The target is phosphoribosyl-ATP pyrophosphatase from Eubacteriales.

Target sequence: MNQNNVIKDLYEIIEDRKINPGENSYTSYLFEKGLDKILKKVGEECSEVIIGSKNNNKNEIIYEISDLIYHILVLMVEQNIKLEDIEKELSKRREKTGNKKPERIGVDKNS

Starting antibody Fv, numbered sequentially along each chain: VH: EVQLVESGGGLVQPGGSLRLSCAASGFTFSDYEMHWVRQAPGKGLEWVAYINPKYDLKSYADSVKGRFTISADTSKNTAYLQMNSLRAEDTAVYYCARGESPYAGYLDYWGQGTLVTVSS VL: DIQMTQSPSSLSASVGDRVTITCRASQSIGFLLAWYQQKPGKAPKLLIYSASFLESGVPSRFSGSRSGTDFTLTISSLQPEDFATYYCQQTFSFPYTFGQGTKVEIK

This is the structural model for those sequences.
Amino acid sequence: MNQNNVIKDLYEIIEDRKINPGENSYTSYLFEKGLDKILKKVGEECSEVIIGSKNNNKNEIIYEISDLIYHILVLMVEQNIKLEDIEKELSKRREKTGNKKPERIGVDKNS
Amino acid sequence: EVQLVESGGGLVQPGGSLRLSCAASGFTFSDYEMHWVRQAPGKGLEWVAYINPKYDLKSYADSVKGRFTISADTSKNTAYLQMNSLRAEDTAVYYCARGESPYAGYLDYWGQGTLVTVSS
Amino acid sequence: DIQMTQSPSSLSASVGDRVTITCRASQSIGFLLAWYQQKPGKAPKLLIYSASFLESGVPSRFSGSRSGTDFTLTISSLQPEDFATYYCQQTFSFPYTFGQGTKVEIK
């Protein structure tokens, strides 16, 4: 099949569900509960990614990363952050090689 | 292996009640949505109801609202469909099915079905 | 409710034929469409999810596509085991409505 932009399609579906909430769907439930619930789910799914990685199970890791991405997209829709906003920021970092924005504190791998 | 096994179908008079069961195995039951889909003899598929057991979210087709109640017992890995005030048009094979993803909603595994006949 | 208009209602075909079944949604549903196959006396079986992705174990002669609110299931070369009834289902909003089905019969 041709190139599939699943993340863009999924973002648009989530956006449509916020505007046209389905009755008692999980996505509608998240928007009904609001930002704090969505943030809790992002944290929980992030923890599941860590657990899956410690279990060394590729299928589990893919499953949990996919769930994390979904909830991040819900967060973005809730906060009116477009995929284009993220793309612009990442493109800006790519074009400015060398000294750029401060790096995020990540997992320590200097051992 | 994922398995779904329906039970509880049978012959019942109009106005009667039945409770269908869907025993699930081979997956973490509370992580998935469970659906009921029915098919009248010689007819197409009709979605009936769903439950998200983790958050107790439920929805029903208009044709069954107020008469049918979906529920789940996560300790038994079982979904139920309580059918009250049954009508002749409720005659169908009732399938339970698993929803793969809460945001995509497709039904990846189905049980064998149980027949409900509503007749005088 | 979102109506799913499936066509044709039935078709006759020979082994080896290319078969095309269409399903039109009454409103935008994104990619949230699934295709199922059902043989007599059996439960439906998922063929295609998210409009175009093959379920595990489904032969590659099956494919799905989307153009706006029009969805197509194609069987590139019909096999004897493909004589069945096919259903589309939207999974955008409850109730998760099905098309009325397409019966594929041997010519």
């Amino acid at each position: 099949m041709n190139q599939n932009n699943v993340i863009k399609d999924l973002y648009e579906i989530i956006e449509d569900r916020k505007i046209n909430p389905g009755e008692n769907s999980y996505t509608s439930y998240l928007f009904e509960k609001g930002l704090d619930k969505i943030l809790k789910k992002v944290g929980e799914e992030c923890s599941e990614v860590i657990i899956g990685s410690k279990n060394n199970n590729k299928n589990e890791i893919i499953y949990e990363i996919s769930d994390l991405i979904y909830h991040i997209l819900v967060l973005m829709v809730e906060q009116n952050i477009k995929l284009e906003d993220i793309e612009k920021e990442l493109s800006k970092r790519r074009e400015k090689t060398g000294n750029k924005k401060p790096e995020r504190i990540g997992v320590d791998k200097n051992s | 292996e994922v398995q779904l096994v329906e039970s509880g179908g049978g012959l019942v008079q109009p106005g009667g009640s039945l409770r269908l069961s869907c025993a699930a195995s081979g997956f973490t039951f509370s992580d998935y949505e469970m659906h009921w889909v029915r098919q009248a003899p010689g007819k197409g598929l009709e979605w009936v109801a769903y439950i998200n057991p983790k958050y107790d979210l439920k929805s029903y087709a208009d044709s069954v609202k107020g008469r049918f109640t979906i529920s789940a017992d996560t300790s038994k890995n079982t979904a139920y469909l309580q059918m009250n005030s049954l009508r002749a048009e409720d005659t169908a094979v009732y399938y339970c099915a698993r929803g793969e993803s809460p945001y995509a909603g497709y039904l990846d595994y189905w049980g064998q079905g149980t027949l409900v006949t509503v007749s005088s | 409710d979102i109506q799913m208009t499936q066509s044709p209602s039935s078709l006759s075909a020979s082994v080896g034929d290319r078969v095309t079944i269409t399903c039109r949604a009454s409103q935008s549903i994104g990619f949230l469409l699934a295709w199922y196959q059902q043989k007599p006396g059996k439960a439906p079986k998922l063929l295609i999810y998210s409009a175009s992705f093959l379920e595990s174990g489904v032969p590659s002669r099956f494919s799905g596509s989307r153009s706006g609110t029009d969805f197509t299931l194609t069987i590139s070369s019909l096999q004897p085991e493909d004589f069945a009834t096919y259903y589309c289902q939207q999974t955008f909003s409850f109730p998760y409505t099905f098309g009325q089905g397409t019966k594929v019969e041997i010519k």

All structures and binding effects here are computed predictions, not measurements.

## Round 1

VL Leu32 rests against target Ile13, and VL Thr91 makes a backbone hydrogen bond to target Arg17. What do Leu32Gly and Thr91Val do?

Prediction: Computed affinity is about the same, so the starting design remains the baseline. Gly32 loses contact, Val91 only grazes Arg17, and VH Tyr103 loses its backbone bond to that arginine. These contacts appear dispensable here.

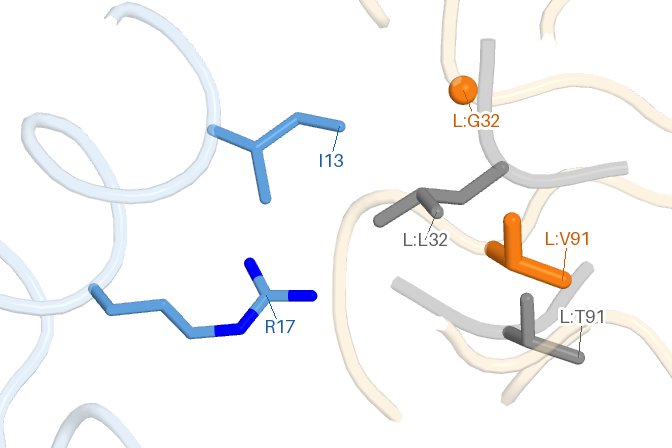
VL Leu32Gly and Thr91Val, old side chains gray and new ones orange, with target Ile13 and Arg17 in blue. Throughout, dashed lines are the polar contacts of just the one model drawn; a bond that most other predictions lack is treated as absent in the text.

## Round 2

VH Tyr55 lies against target Tyr26 and Tyr29 and hydrogen-bonds to target Lys41, while VH Ser59 brushes target Glu23. How do Tyr55Trp and Ser59His fare?

Prediction: The pair is predicted to destabilize the complex greatly and is dropped. No reliable binding arrangement emerges, so crowding by the larger rings is only a guess.

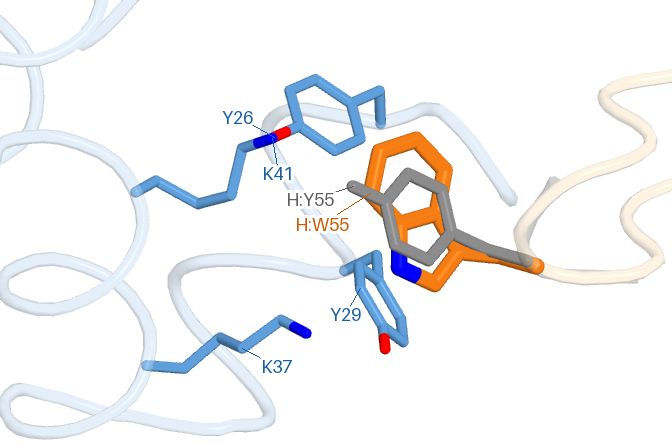
VH Tyr55Trp with target Tyr26, Tyr29, Lys37 and Lys41.

## Round 3

VH Pro102, in CDR-H3, touches target Tyr26, and VL Phe53 touches target Asn4. What follows from Pro102His and Phe53Tyr?

Prediction: Predicted affinity is higher, and both edits enter the baseline. His102 keeps target Tyr26 and adds packing with Tyr70, a hydrogen bond to Asp67 and a backbone bond to Thr27. Tyr53 merely skims target Val6. Histidine's flat, polar ring plausibly suits this aromatic and acidic patch, though neither edit is tested alone.

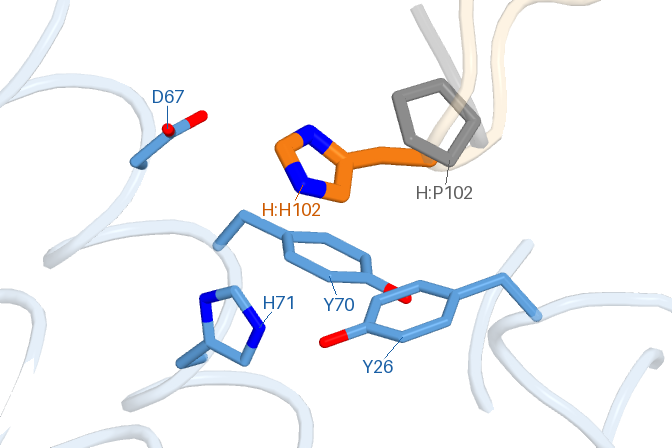
VH Pro102His with target Tyr26, Asp67, Tyr70 and His71.

## Round 4

VH Tyr50 hydrogen-bonds to the backbone of target Asn24, and VL Tyr53 skims target Val6. What about Tyr50Ala with Tyr53His?

Prediction: The baseline stays, as predicted affinity is lower. Ala50 loses contact, His53 still skims Val6, and VH His102 gains target His71. Losing tyrosine's bond to the target loop is the likelier cause.

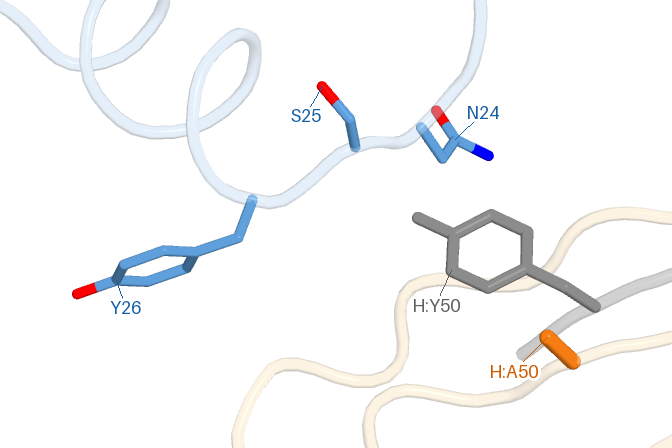
VH Tyr50Ala with target Asn24, Ser25 and Tyr26.

## Round 5

Neither VL Gly30 nor VL Glu55 keeps contact with the target. What happens with Gly30Tyr and Glu55Gln?

Prediction: Together they are predicted to stabilize the complex, and both join the baseline. Tyr30 reaches from CDR-L1 across target Asp9, Glu12 and Ile13, while Gln55 makes no lasting contact. Covering this helix face probably outweighs the loss of backbone bonds from VH Tyr103 and VL Thr91 to target Arg17.

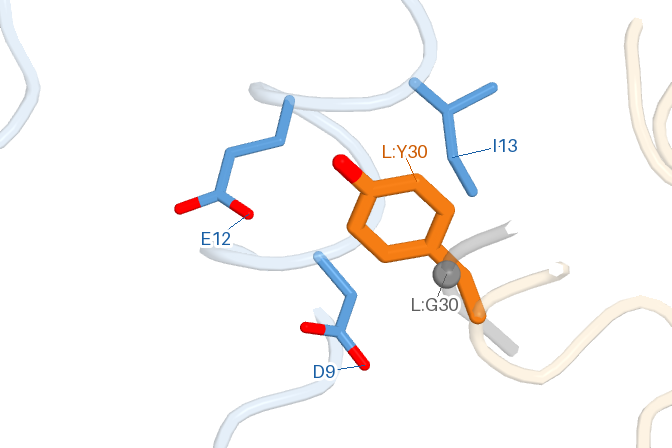
VL Gly30Tyr with target Asp9, Glu12 and Ile13.

## Round 6

VH His102 now contacts target Tyr26 and Tyr70, and VL Tyr30 covers target Asp9, Glu12 and Ile13. What do the reversions His102Pro and Tyr30Gly bring?

Prediction: Predicted affinity is lower, and neither is kept. Pro102 holds only Tyr26, and Gly30 scarcely reaches Ile13. New packing by VL Phe31 and Phe92 apparently cannot replace the two lost rings.

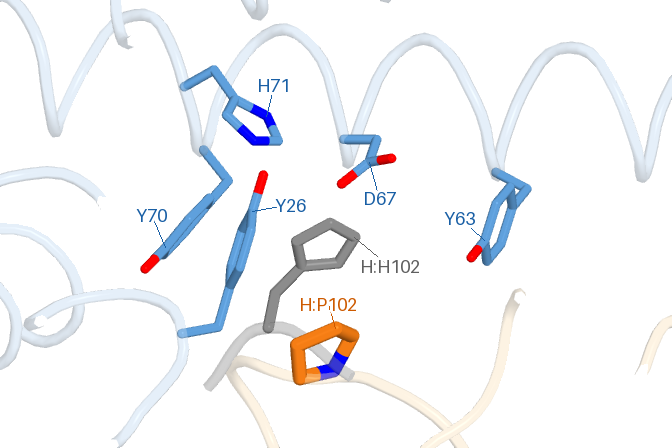
VH His102Pro with target Tyr26, Asp67 and Tyr70.

## Round 7

VH Lys54 sits near the similarly charged target Lys41, and VH Tyr103 leans on target Leu10 and Tyr70. How do Lys54Arg and Tyr103Phe compare?

Prediction: Modelled affinity hardly moves, and the baseline stands. Arg54 has no lasting contact, while Phe103 keeps both partners and makes a backbone bond to target Arg17. The ring seems to serve without its hydroxyl.

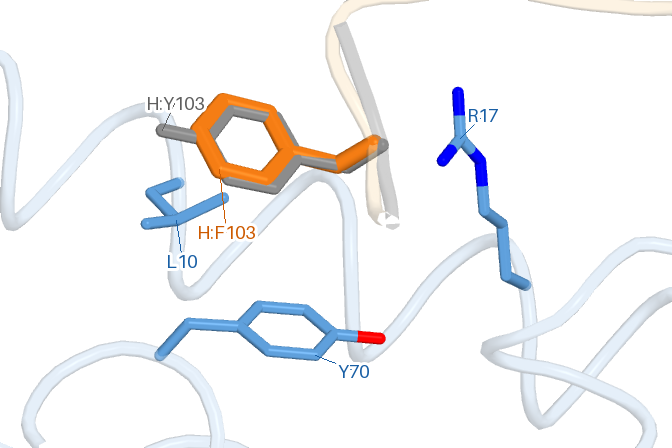
VH Tyr103Phe with target Leu10, Arg17 and Tyr70.

## Round 8

VH Asn52 grazes target Tyr26, and VH His102 meets target Tyr26 and Tyr70. What comes of Asn52Gly and His102Thr?

Prediction: Predicted affinity is similar, leaving the baseline in place. Gly52 loses contact, Thr102 retains both tyrosines, and VH Tyr55 and Leu57 gain target Lys37 and Tyr26, respectively. Reaching both tyrosines may matter more than having a ring.

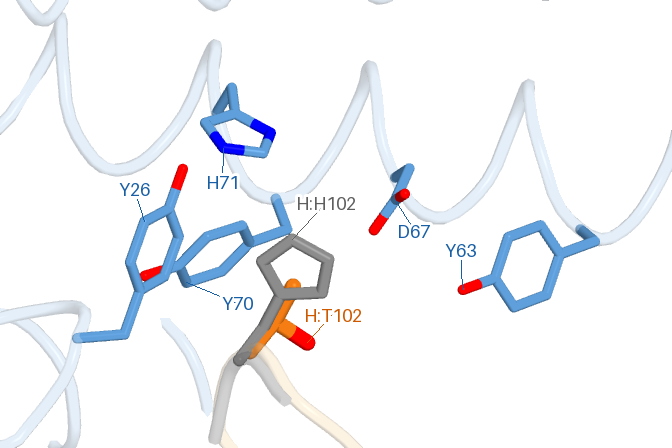
VH His102Thr with target Tyr26, Asp67 and Tyr70.

## Round 9

VH Leu57 touches target Tyr29, and VL Tyr30 spans target Asp9, Glu12 and Ile13. What do Leu57Tyr and Tyr30Arg do?

Prediction: Predicted affinity is much lower, so both are discarded. Tyr57 adds target Asn24 and Ser25, and Arg30 keeps Ile13 while forming salt bridges with target Glu12 and Asp16. However, VL framework residue Arg66 loses its bridge to Asp9. Exposed charge pairs compete with water and may be poor substitutes for aromatic packing, though Tyr57 could also contribute.

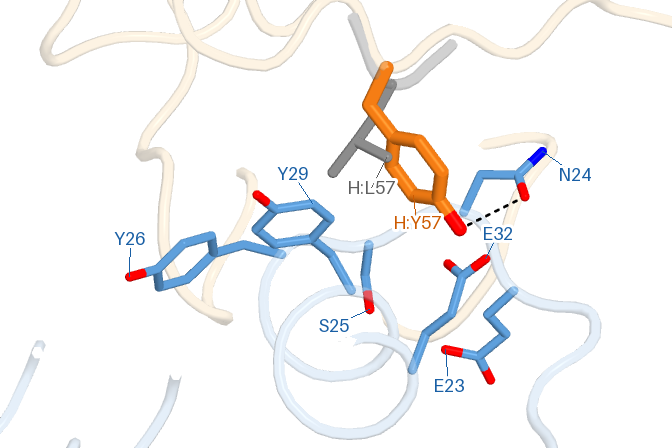
VH Leu57Tyr with target Asn24, Ser25 and Tyr29.

## Round 10

VL Leu32 touches target Ile13, while VL Phe94 rests on target Ser25 and makes a backbone bond to target Glu23. What about Leu32Met with Phe94Val?

Prediction: The complex is predicted to be about as stable, and the baseline holds. Met32 keeps Ile13, Val94 settles against Glu23, and VH Tyr50 and Ser59 bond to that glutamate's backbone. Both sites seem to accommodate these moderately sized hydrophobic replacements.

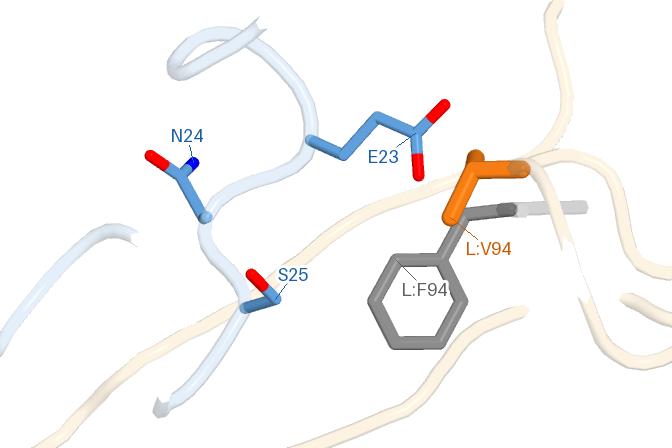
VL Phe94Val with target Glu23, Asn24 and Ser25.

## Round 11

VH Tyr55 contacts target Tyr26 and Tyr29, and VL Tyr30 contacts target Asp9, Glu12 and Ile13. How do Tyr55Ala and Tyr30Asn fare?

Prediction: These edits are predicted to destabilize the complex and are left behind. Ala55 retains only Tyr29, and Asn30 only Ile13. The shorter side chains probably bury too little surface.

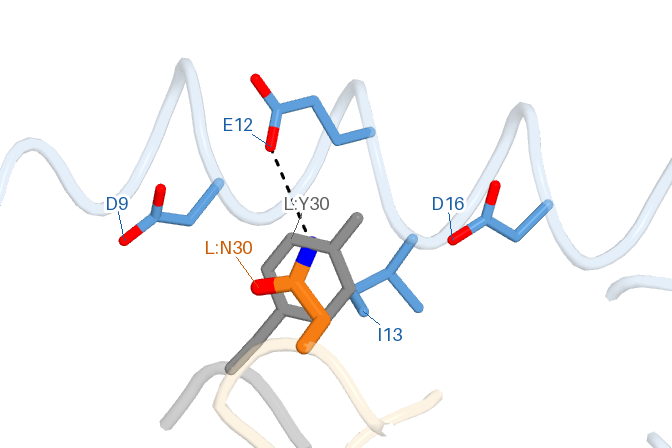
VL Tyr30Asn with target Asp9, Glu12, Ile13 and Asp16.

## Round 12

VH Tyr55 sits against target Tyr26 and Tyr29, and VL Leu32 against target Ile13. What follows from Tyr55Arg and Leu32Arg?

Prediction: With predicted affinity far lower, the baseline is retained. The modelled arrangement is too uncertain to assign contacts. Placing charges against aromatic and aliphatic surfaces is one possible cost.

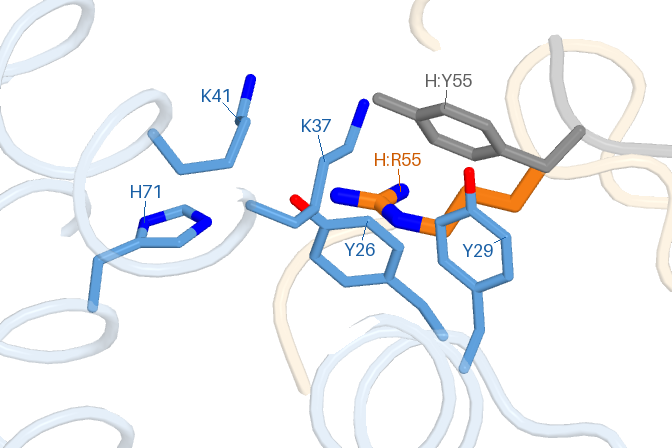
VH Tyr55Arg, laid onto the baseline's pose, with target Tyr26, Tyr29, Lys37 and Lys41.

## Round 13

VL Leu32 meets target Ile13, and VL Phe94 meets target Glu23 and Ser25. What happens with Leu32Trp and Phe94Leu?

Prediction: They are predicted to destabilize the complex severely and are not kept. No dependable structure shows why. Since position 94 tolerates valine, tryptophan's bulk at 32 is the stronger suspect.

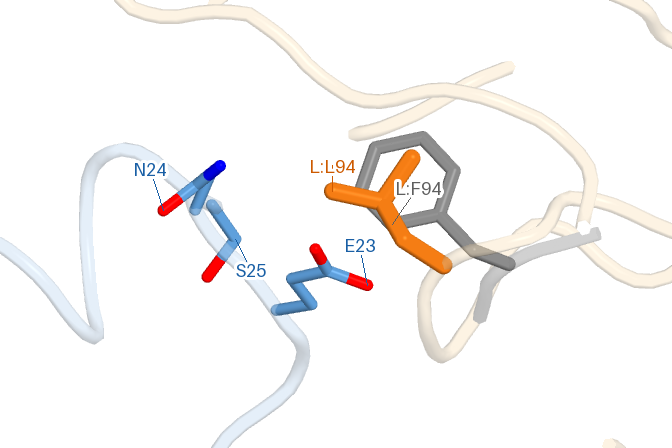
VL Phe94Leu with target Glu23, Asn24 and Ser25.

## Round 14

VL Tyr30 covers target Asp9, Glu12 and Ile13, while VL Phe92 lies on target Asp16 and makes a backbone bond to target Arg17. What do Tyr30Arg and Phe92Asp bring?

Prediction: Predicted affinity is much lower, and the baseline stays. Arg30 forms a salt bridge with Asp16. Asp92 keeps the backbone bond but puts negative charge beside that same aspartate. VH Tyr103 loses target Tyr70, and VL Arg66 loses Asp9. Repulsion and lost packing may both contribute.

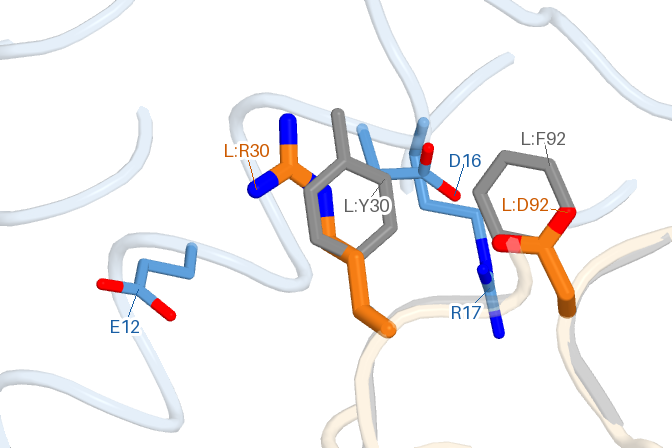
VL Tyr30Arg and Phe92Asp, with the old binder laid onto the new pose, beside target Glu12, Asp16 and Arg17.

## Round 15

VH His102 touches target Tyr26 and Tyr70, and VL Tyr30 touches target Asp9, Glu12 and Ile13. How do His102Gly and Tyr30Arg compare?

Prediction: Both are set aside, because predicted affinity is lower. Gly102 only brushes target Arg17, while Arg30 keeps Ile13 and bridges to target Glu12 and Asp16. Two backbone bonds to Arg17 return, yet polar gains again seem unable to repay lost packing.

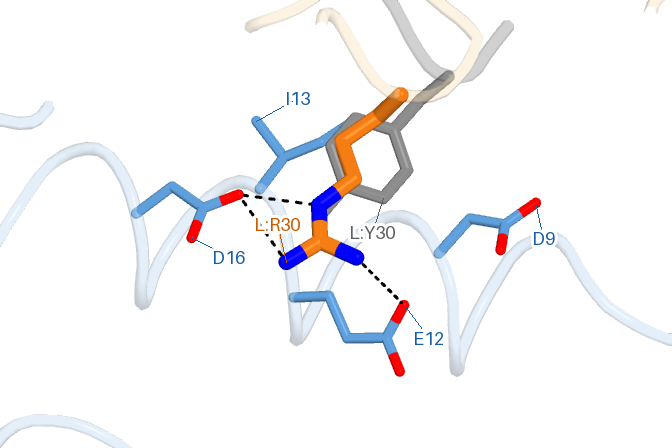
VL Tyr30Arg with target Asp9, Glu12, Ile13 and Asp16.

## What the predictions favor

The best design comes from round 5 and carries VH Pro102His with VL Gly30Tyr, Phe53Tyr and Glu55Gln. Its predicted affinity is far higher than the starting design's, and its interface is modelled with moderate confidence.

Final sequence: VH: EVQLVESGGGLVQPGGSLRLSCAASGFTFSDYEMHWVRQAPGKGLEWVAYINPKYDLKSYADSVKGRFTISADTSKNTAYLQMNSLRAEDTAVYYCARGESHYAGYLDYWGQGTLVTVSS VL: DIQMTQSPSSLSASVGDRVTITCRASQSIYFLLAWYQQKPGKAPKLLIYSASYLQSGVPSRFSGSRSGTDFTLTISSLQPEDFATYYCQQTFSFPYTFGQGTKVEIK

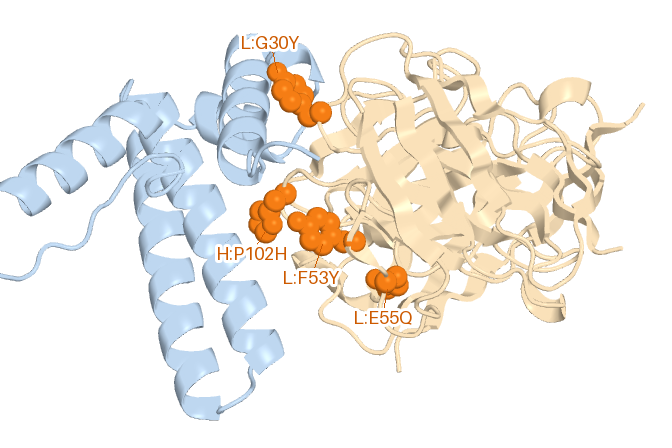
The final complex, target pale blue and binder pale orange, with side chains that differ from the start as orange spheres.

Because the edits come in pairs, individual preferences are inferences. The predictions favor tyrosine at VL 30 to cover the target's Asp9–Ile13 helix face, and histidine or threonine at VH 102 to reach target Tyr26 and Tyr70. They support keeping VH Tyr50 for its loop hydrogen bond, and VH Tyr55, VH Leu57 and VL Phe92 for packing. VH 103 accepts tyrosine or phenylalanine, VL 94 phenylalanine or valine, and VL 32 leucine, methionine or even glycine.

They disfavor tryptophan or arginine at VH 55 and VL 32, small replacements for the tyrosines at VH 50, VH 55 and VL 30, negative charge beside target Asp16, and trading the ring at VL 30 for arginine's salt bridges.